Minibinder variants against pancreas/duodenum homeobox protein 1

The starting design was an 89-residue helical minibinder that sat across two patches of its target, pancreas/duodenum homeobox protein 1.

Target sequence: MDTSTIDALFTPEALQQLFPKERTNDFFEALFGDADEGAYDIELGYGGVKGNNLTMELKLHERPGCCLACNLTQGLPQVFSRHPIINVSGLVADVNKLLGDNVKCKEWSLGYTEQRQKEMHVIPINITLD

Starting binder: GNFVKRQIIRQLNKIAKETEGISYKEAEAKIAESKDNKYLQRLMRRNGLSFEEFVRFVFFWIGKRPASGREPTEEEFKKIVEEFLRRHR

One patch ran from the target's helical R82 into the loop H83, P84 and I85, and was met by binder residues E20, G21, Y24, A27, F59 and I62. The other, target A30 to G33 together with E37, was met by binder F60, R87 and H88. All structures and binding effects described here were computed, and none was tested by experiment. Each mutant was built on and compared with the best design so far, called the reference, and mutated positions are always the binder's.

Mutant 1 combined E20->W and F59->K. Loop residue E20 had rested against target R82, while F59 in helix 4 lay on target H83 and P84 and hydrogen-bonded to H83 through its backbone. The pair was predicted to leave the binder binding less tightly. No reliable pose emerged, but putting a charge in place of a packed ring may have been costly.

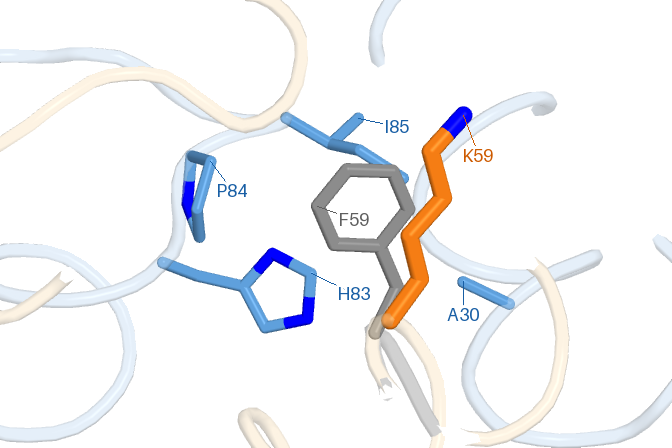
F59->K overlaid on the reference pose, with the old side chain gray, the new one orange and target A30, H83, P84 and I85 blue. Only one of the repeated predictions is pictured each time, with dashes for its possible hydrogen bonds; the text counts only contacts that most of the models share.

Mutant 2 carried I22->L and G63->S. Loop residue I22 had grazed target P84, N87 and S89, and G63 in helix 4 had just reached target L31 and H83. Predicted affinity declined from the reference. The binder's placement was uncertain, and such faint original contacts did not explain the loss.

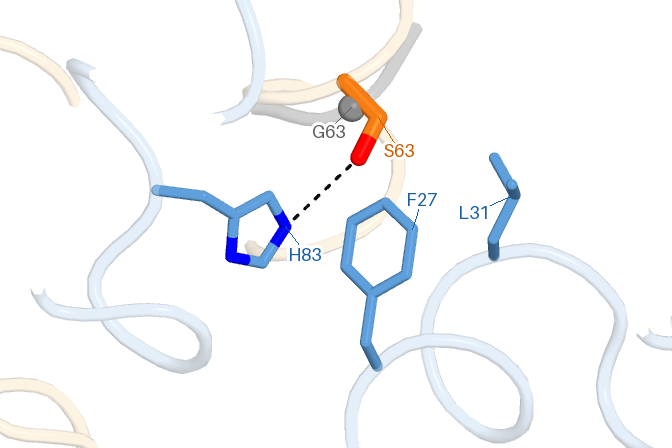
G63->S beside target F27, L31 and H83.

Mutant 3 paired Y24->F with F59->S. Y24 in helix 2 had leaned on target I85, and F59 on target H83 and P84. With these mutations, the modeled hold on the target loosened. The complex could not be modeled with confidence, though serine probably could not cover the loop as the ring had.

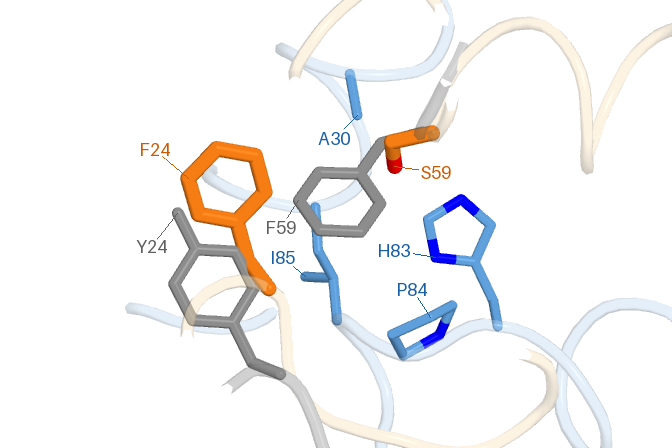
F59->S and Y24->F overlaid on the reference pose, with target A30, H83, P84 and I85.

Mutant 4 made the single change I62->M in helix 4, where isoleucine had contacted target H83 and P84 and formed a backbone hydrogen bond to target R82. The predicted grip was thereby loosened. No dependable pose resulted. Flexible methionine may have fitted this site less well than a compact, branched side chain.

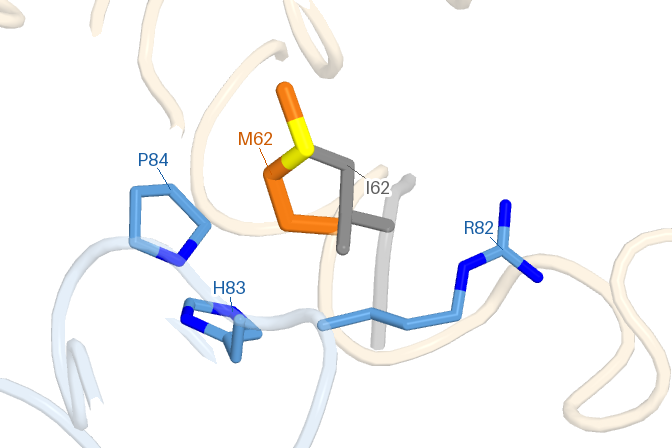
I62->M beside target R82, H83 and P84.

Mutant 5 introduced T19->F and R65->W. T19 in helix 1 had brushed target R82 and P84, and loop residue R65 had held its positive charge near that of R82. The binder was expected to bind about as tightly as before, and the reference stayed. With the pose unresolved, it was unclear whether both mutations were neutral or their effects cancelled.

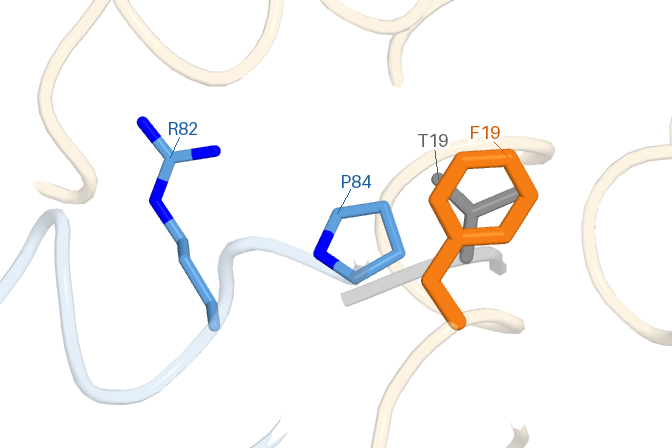
T19->F beside target R82 and P84.

Mutant 6 carried I22->M and H88->N. I22 had skimmed target P84, N87 and S89, while H88 in helix 5 lay against target A30 and G33. Computed affinity fell below the reference. New contacts could not be assigned, so a role for the lost histidine ring remained conjecture.

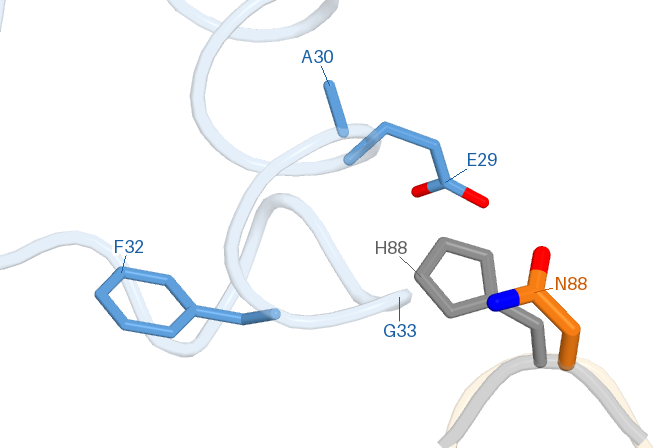
H88->N overlaid on the reference pose, with target E29, A30, F32 and G33.

Mutant 7 combined E20->W and P66->D, both in loops. E20 had pressed on target R82, which P66 touched only lightly. With the pair, the predicted hold weakened, and no trustworthy pose was found. Both mutants containing W20 had lost an acid near R82, a possible cause, although neither tested it alone.

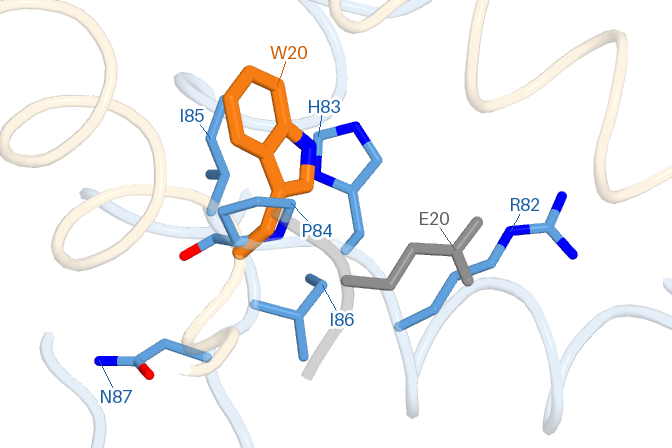
E20->W overlaid on the reference pose, with target R82 through N87.

Mutant 8 altered the binder by A67->G and H88->R. Loop residue A67 had made marginal contact with target R82, and H88 had covered target A30 and G33. The modeled grip slackened. The pose was uncertain; a floppier loop or a poorly fitting arginine could each have contributed.

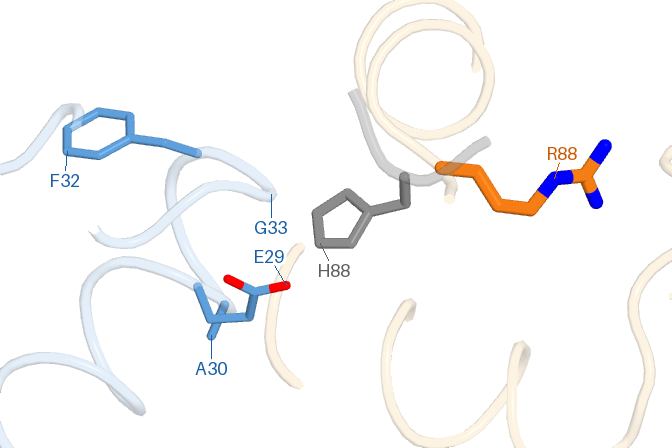
H88->R overlaid on the reference pose, with target E29, A30, F32 and G33.

Mutant 9 paired Y24->V with I62->L. Y24 had rested on target I85, and I62 on target H83 and P84, with a backbone hydrogen bond to R82. The pair was predicted to leave the binder binding far more tightly, and this became the reference. V24 contacted both P84 and I85, while L62 settled against P84. The two aliphatic side chains plausibly fitted the nonpolar proline ring better, though neither could be credited alone. In this design, target R82 also formed a salt bridge with binder E20 and a hydrogen bond with the backbone of binder R65.

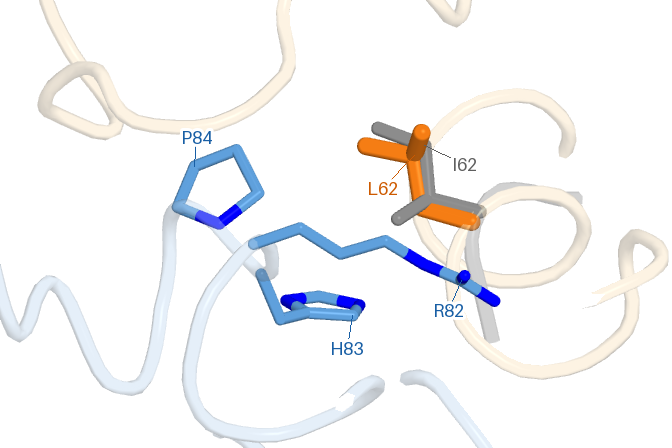
I62->L beside target R82, H83 and P84.

Mutant 10 introduced F59->L and H88->F. F59 had lain over target H83 and P84, and H88 over target A30 and G33. Predicted affinity declined steeply from the reference. L59 kept the backbone hydrogen bond to H83 but lost the packing, F88 shifted to target F32 and G33, and binder E20 lost its salt bridge to target R82. This fitted a need for the ring at 59, although every replacement there came with a second mutation.

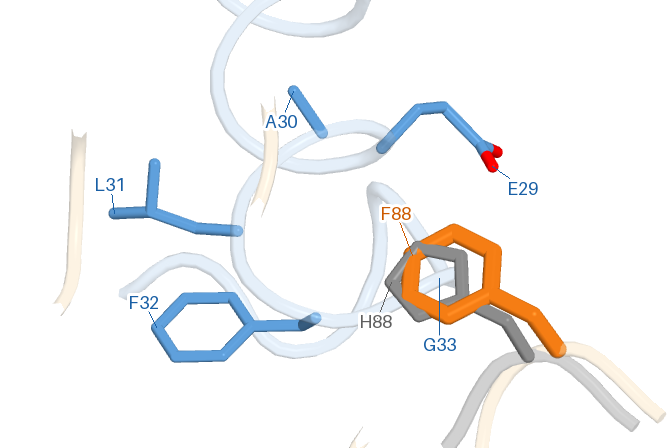
H88->F beside target E29 through G33.

Mutant 11 carried only S23->N, at a loop position that had lightly touched target P84 and N87. With it, the computed hold loosened greatly, and the binder could not be placed reliably. The contacts did not explain so large an effect; perhaps the loop needed a small residue to keep its shape.

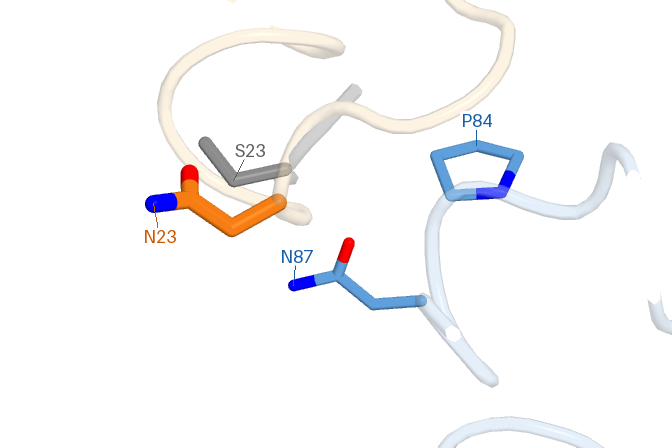
S23->N beside target P84 and N87.

Mutant 12 altered the binder by V24->Y and R65->E. V24 had sat against target P84 and I85, and the backbone of R65 had bonded to target R82. The predicted grip was thereby much loosened. Y24 kept I85 but traded packing on P84 for a hydrogen bond between backbones. E65 made no lasting contact, despite a charge complementary to R82, and binder E20 lost its salt bridge. Either poorer coverage of the proline or the lost bonds to R82 could have been responsible.

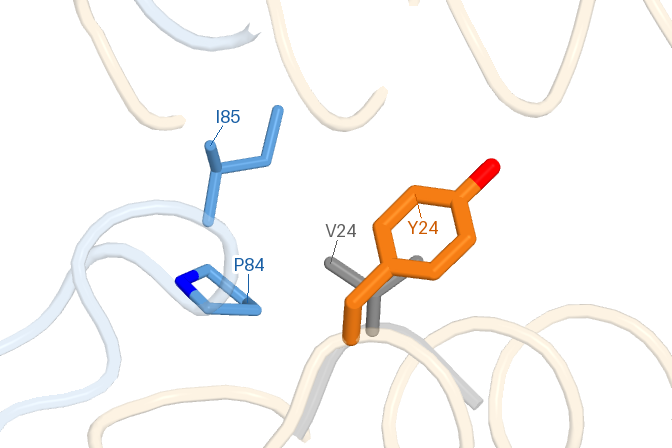
V24->Y beside target P84 and I85.

Mutant 13 combined L62->I and R65->A. L62 had contacted target P84, and R65 had offered its backbone to target R82. The binder was expected to bind less tightly. I62 touched target H83 and P84 and regained its backbone bond to R82, A65 preserved the bond at its own position, and the salt bridge from binder E20 disappeared. Isoleucine's branching next to the backbone may have suited the site less well, despite its added contacts.

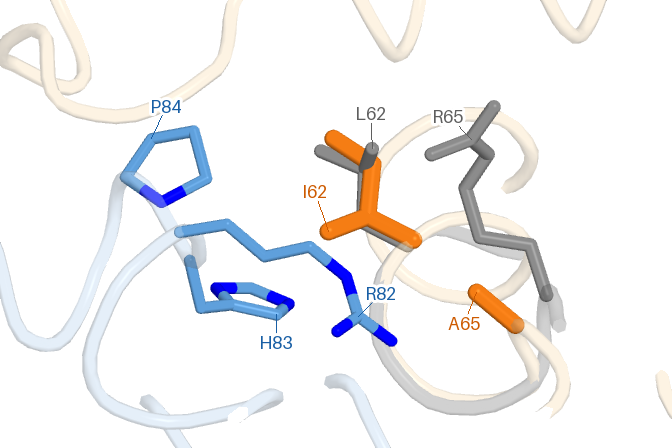
L62->I and R65->A beside target R82, H83 and P84.

Mutant 14 made the single change R87->E in helix 5, where arginine had lain against target F32 and formed a salt bridge with target E37. Computed affinity dropped far below the reference. No credible pose remained, but the charge reversal most likely turned attraction to E37 into repulsion.

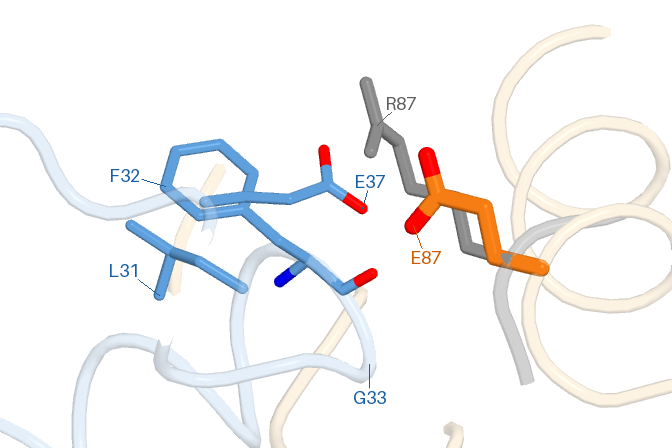
R87->E overlaid on the reference pose, with target L31, F32, G33 and E37.

Mutant 15 paired A16->M with R65->A. A16 in helix 1 had made no consistent target contact, and R65 had bonded to target R82 through its backbone. With these mutations, the predicted hold tightened, and both passed into the reference. M16 reached R82, A65 kept the backbone bond, and binder P66 gained one to the same arginine, although binder E20 lost its salt bridge. Methionine's reach and the removal of a like charge may both have helped, but mutant 13 had shown that A65 did not guarantee a gain.

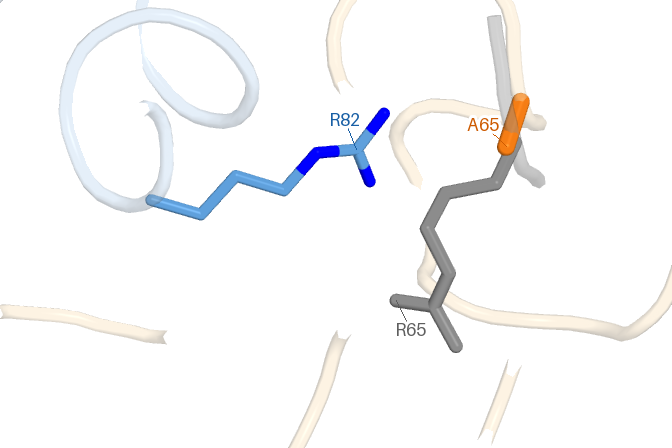
R65->A beside target R82.

Mutant 16 altered the binder by I22->L, where isoleucine had grazed target P84 and N87. The modeled grip was thereby tightened, and the mutation was kept. Leucine touched the same residues just as lightly, and binder G21 lost its backbone hydrogen bond to target S89, so the contacts did not explain the gain. The same mutation had fared differently in mutant 2, where it accompanied G63->S on the starting design.

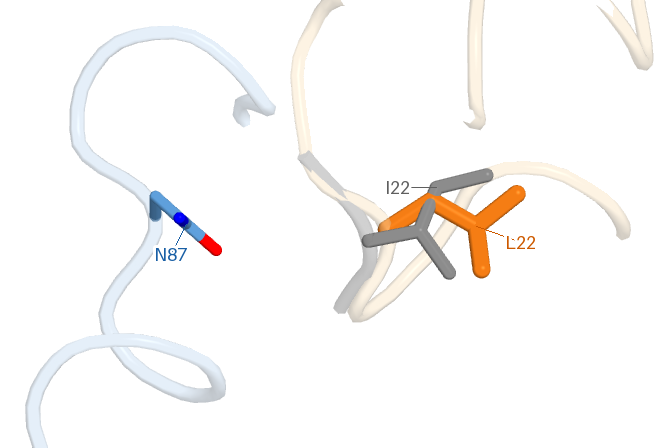
I22->L beside target N87.

Mutant 16 was the best design overall. It carried A16->M, I22->L, Y24->V, I62->L and R65->A, had a confidently modeled interface, and was predicted to bind far better than the start.

Final binder: GNFVKRQIIRQLNKIMKETEGLSVKEAEAKIAESKDNKYLQRLMRRNGLSFEEFVRFVFFWLGKAPASGREPTEEEFKKIVEEFLRRHR

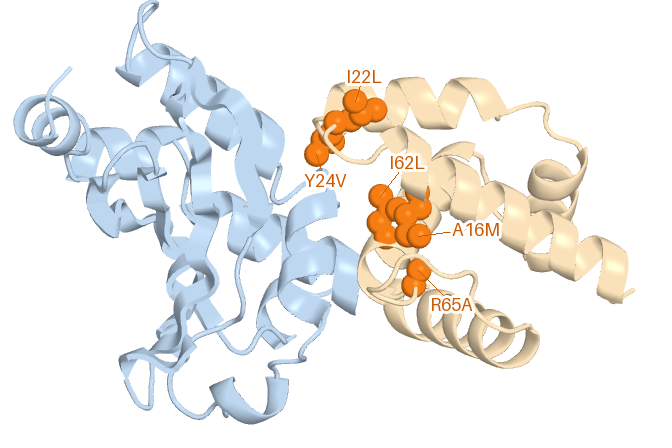
The final complex, with the target pale blue, the binder pale orange and side chains that differ from the start as orange spheres.

Overall, the predictions favored a binder that covered target H83, P84 and I85 with nonpolar side chains: valine at 24, alanine at 27, phenylalanine at 59 and leucine at 62. Around target R82, they favored packing from binder M16 and E20 and backbone hydrogen bonds from positions 62, 65 and 66, with a small neutral residue at 65; the salt bridge to R82 was dispensable. At the other patch, the favored design set F60 against target L31, a positive R87 against target F32 and E37, and H88 against target A30 and G33. At the rim, leucine at binder position 22 and serine at 23 were preferred. The clearest things to avoid in the binder were an acid at 87, asparagine at 23 and methionine at 62, each tested alone. Replacing F59 or H88, or placing tryptophan at 20 or glutamate at 65, was also disfavored, though only on the evidence of paired mutations.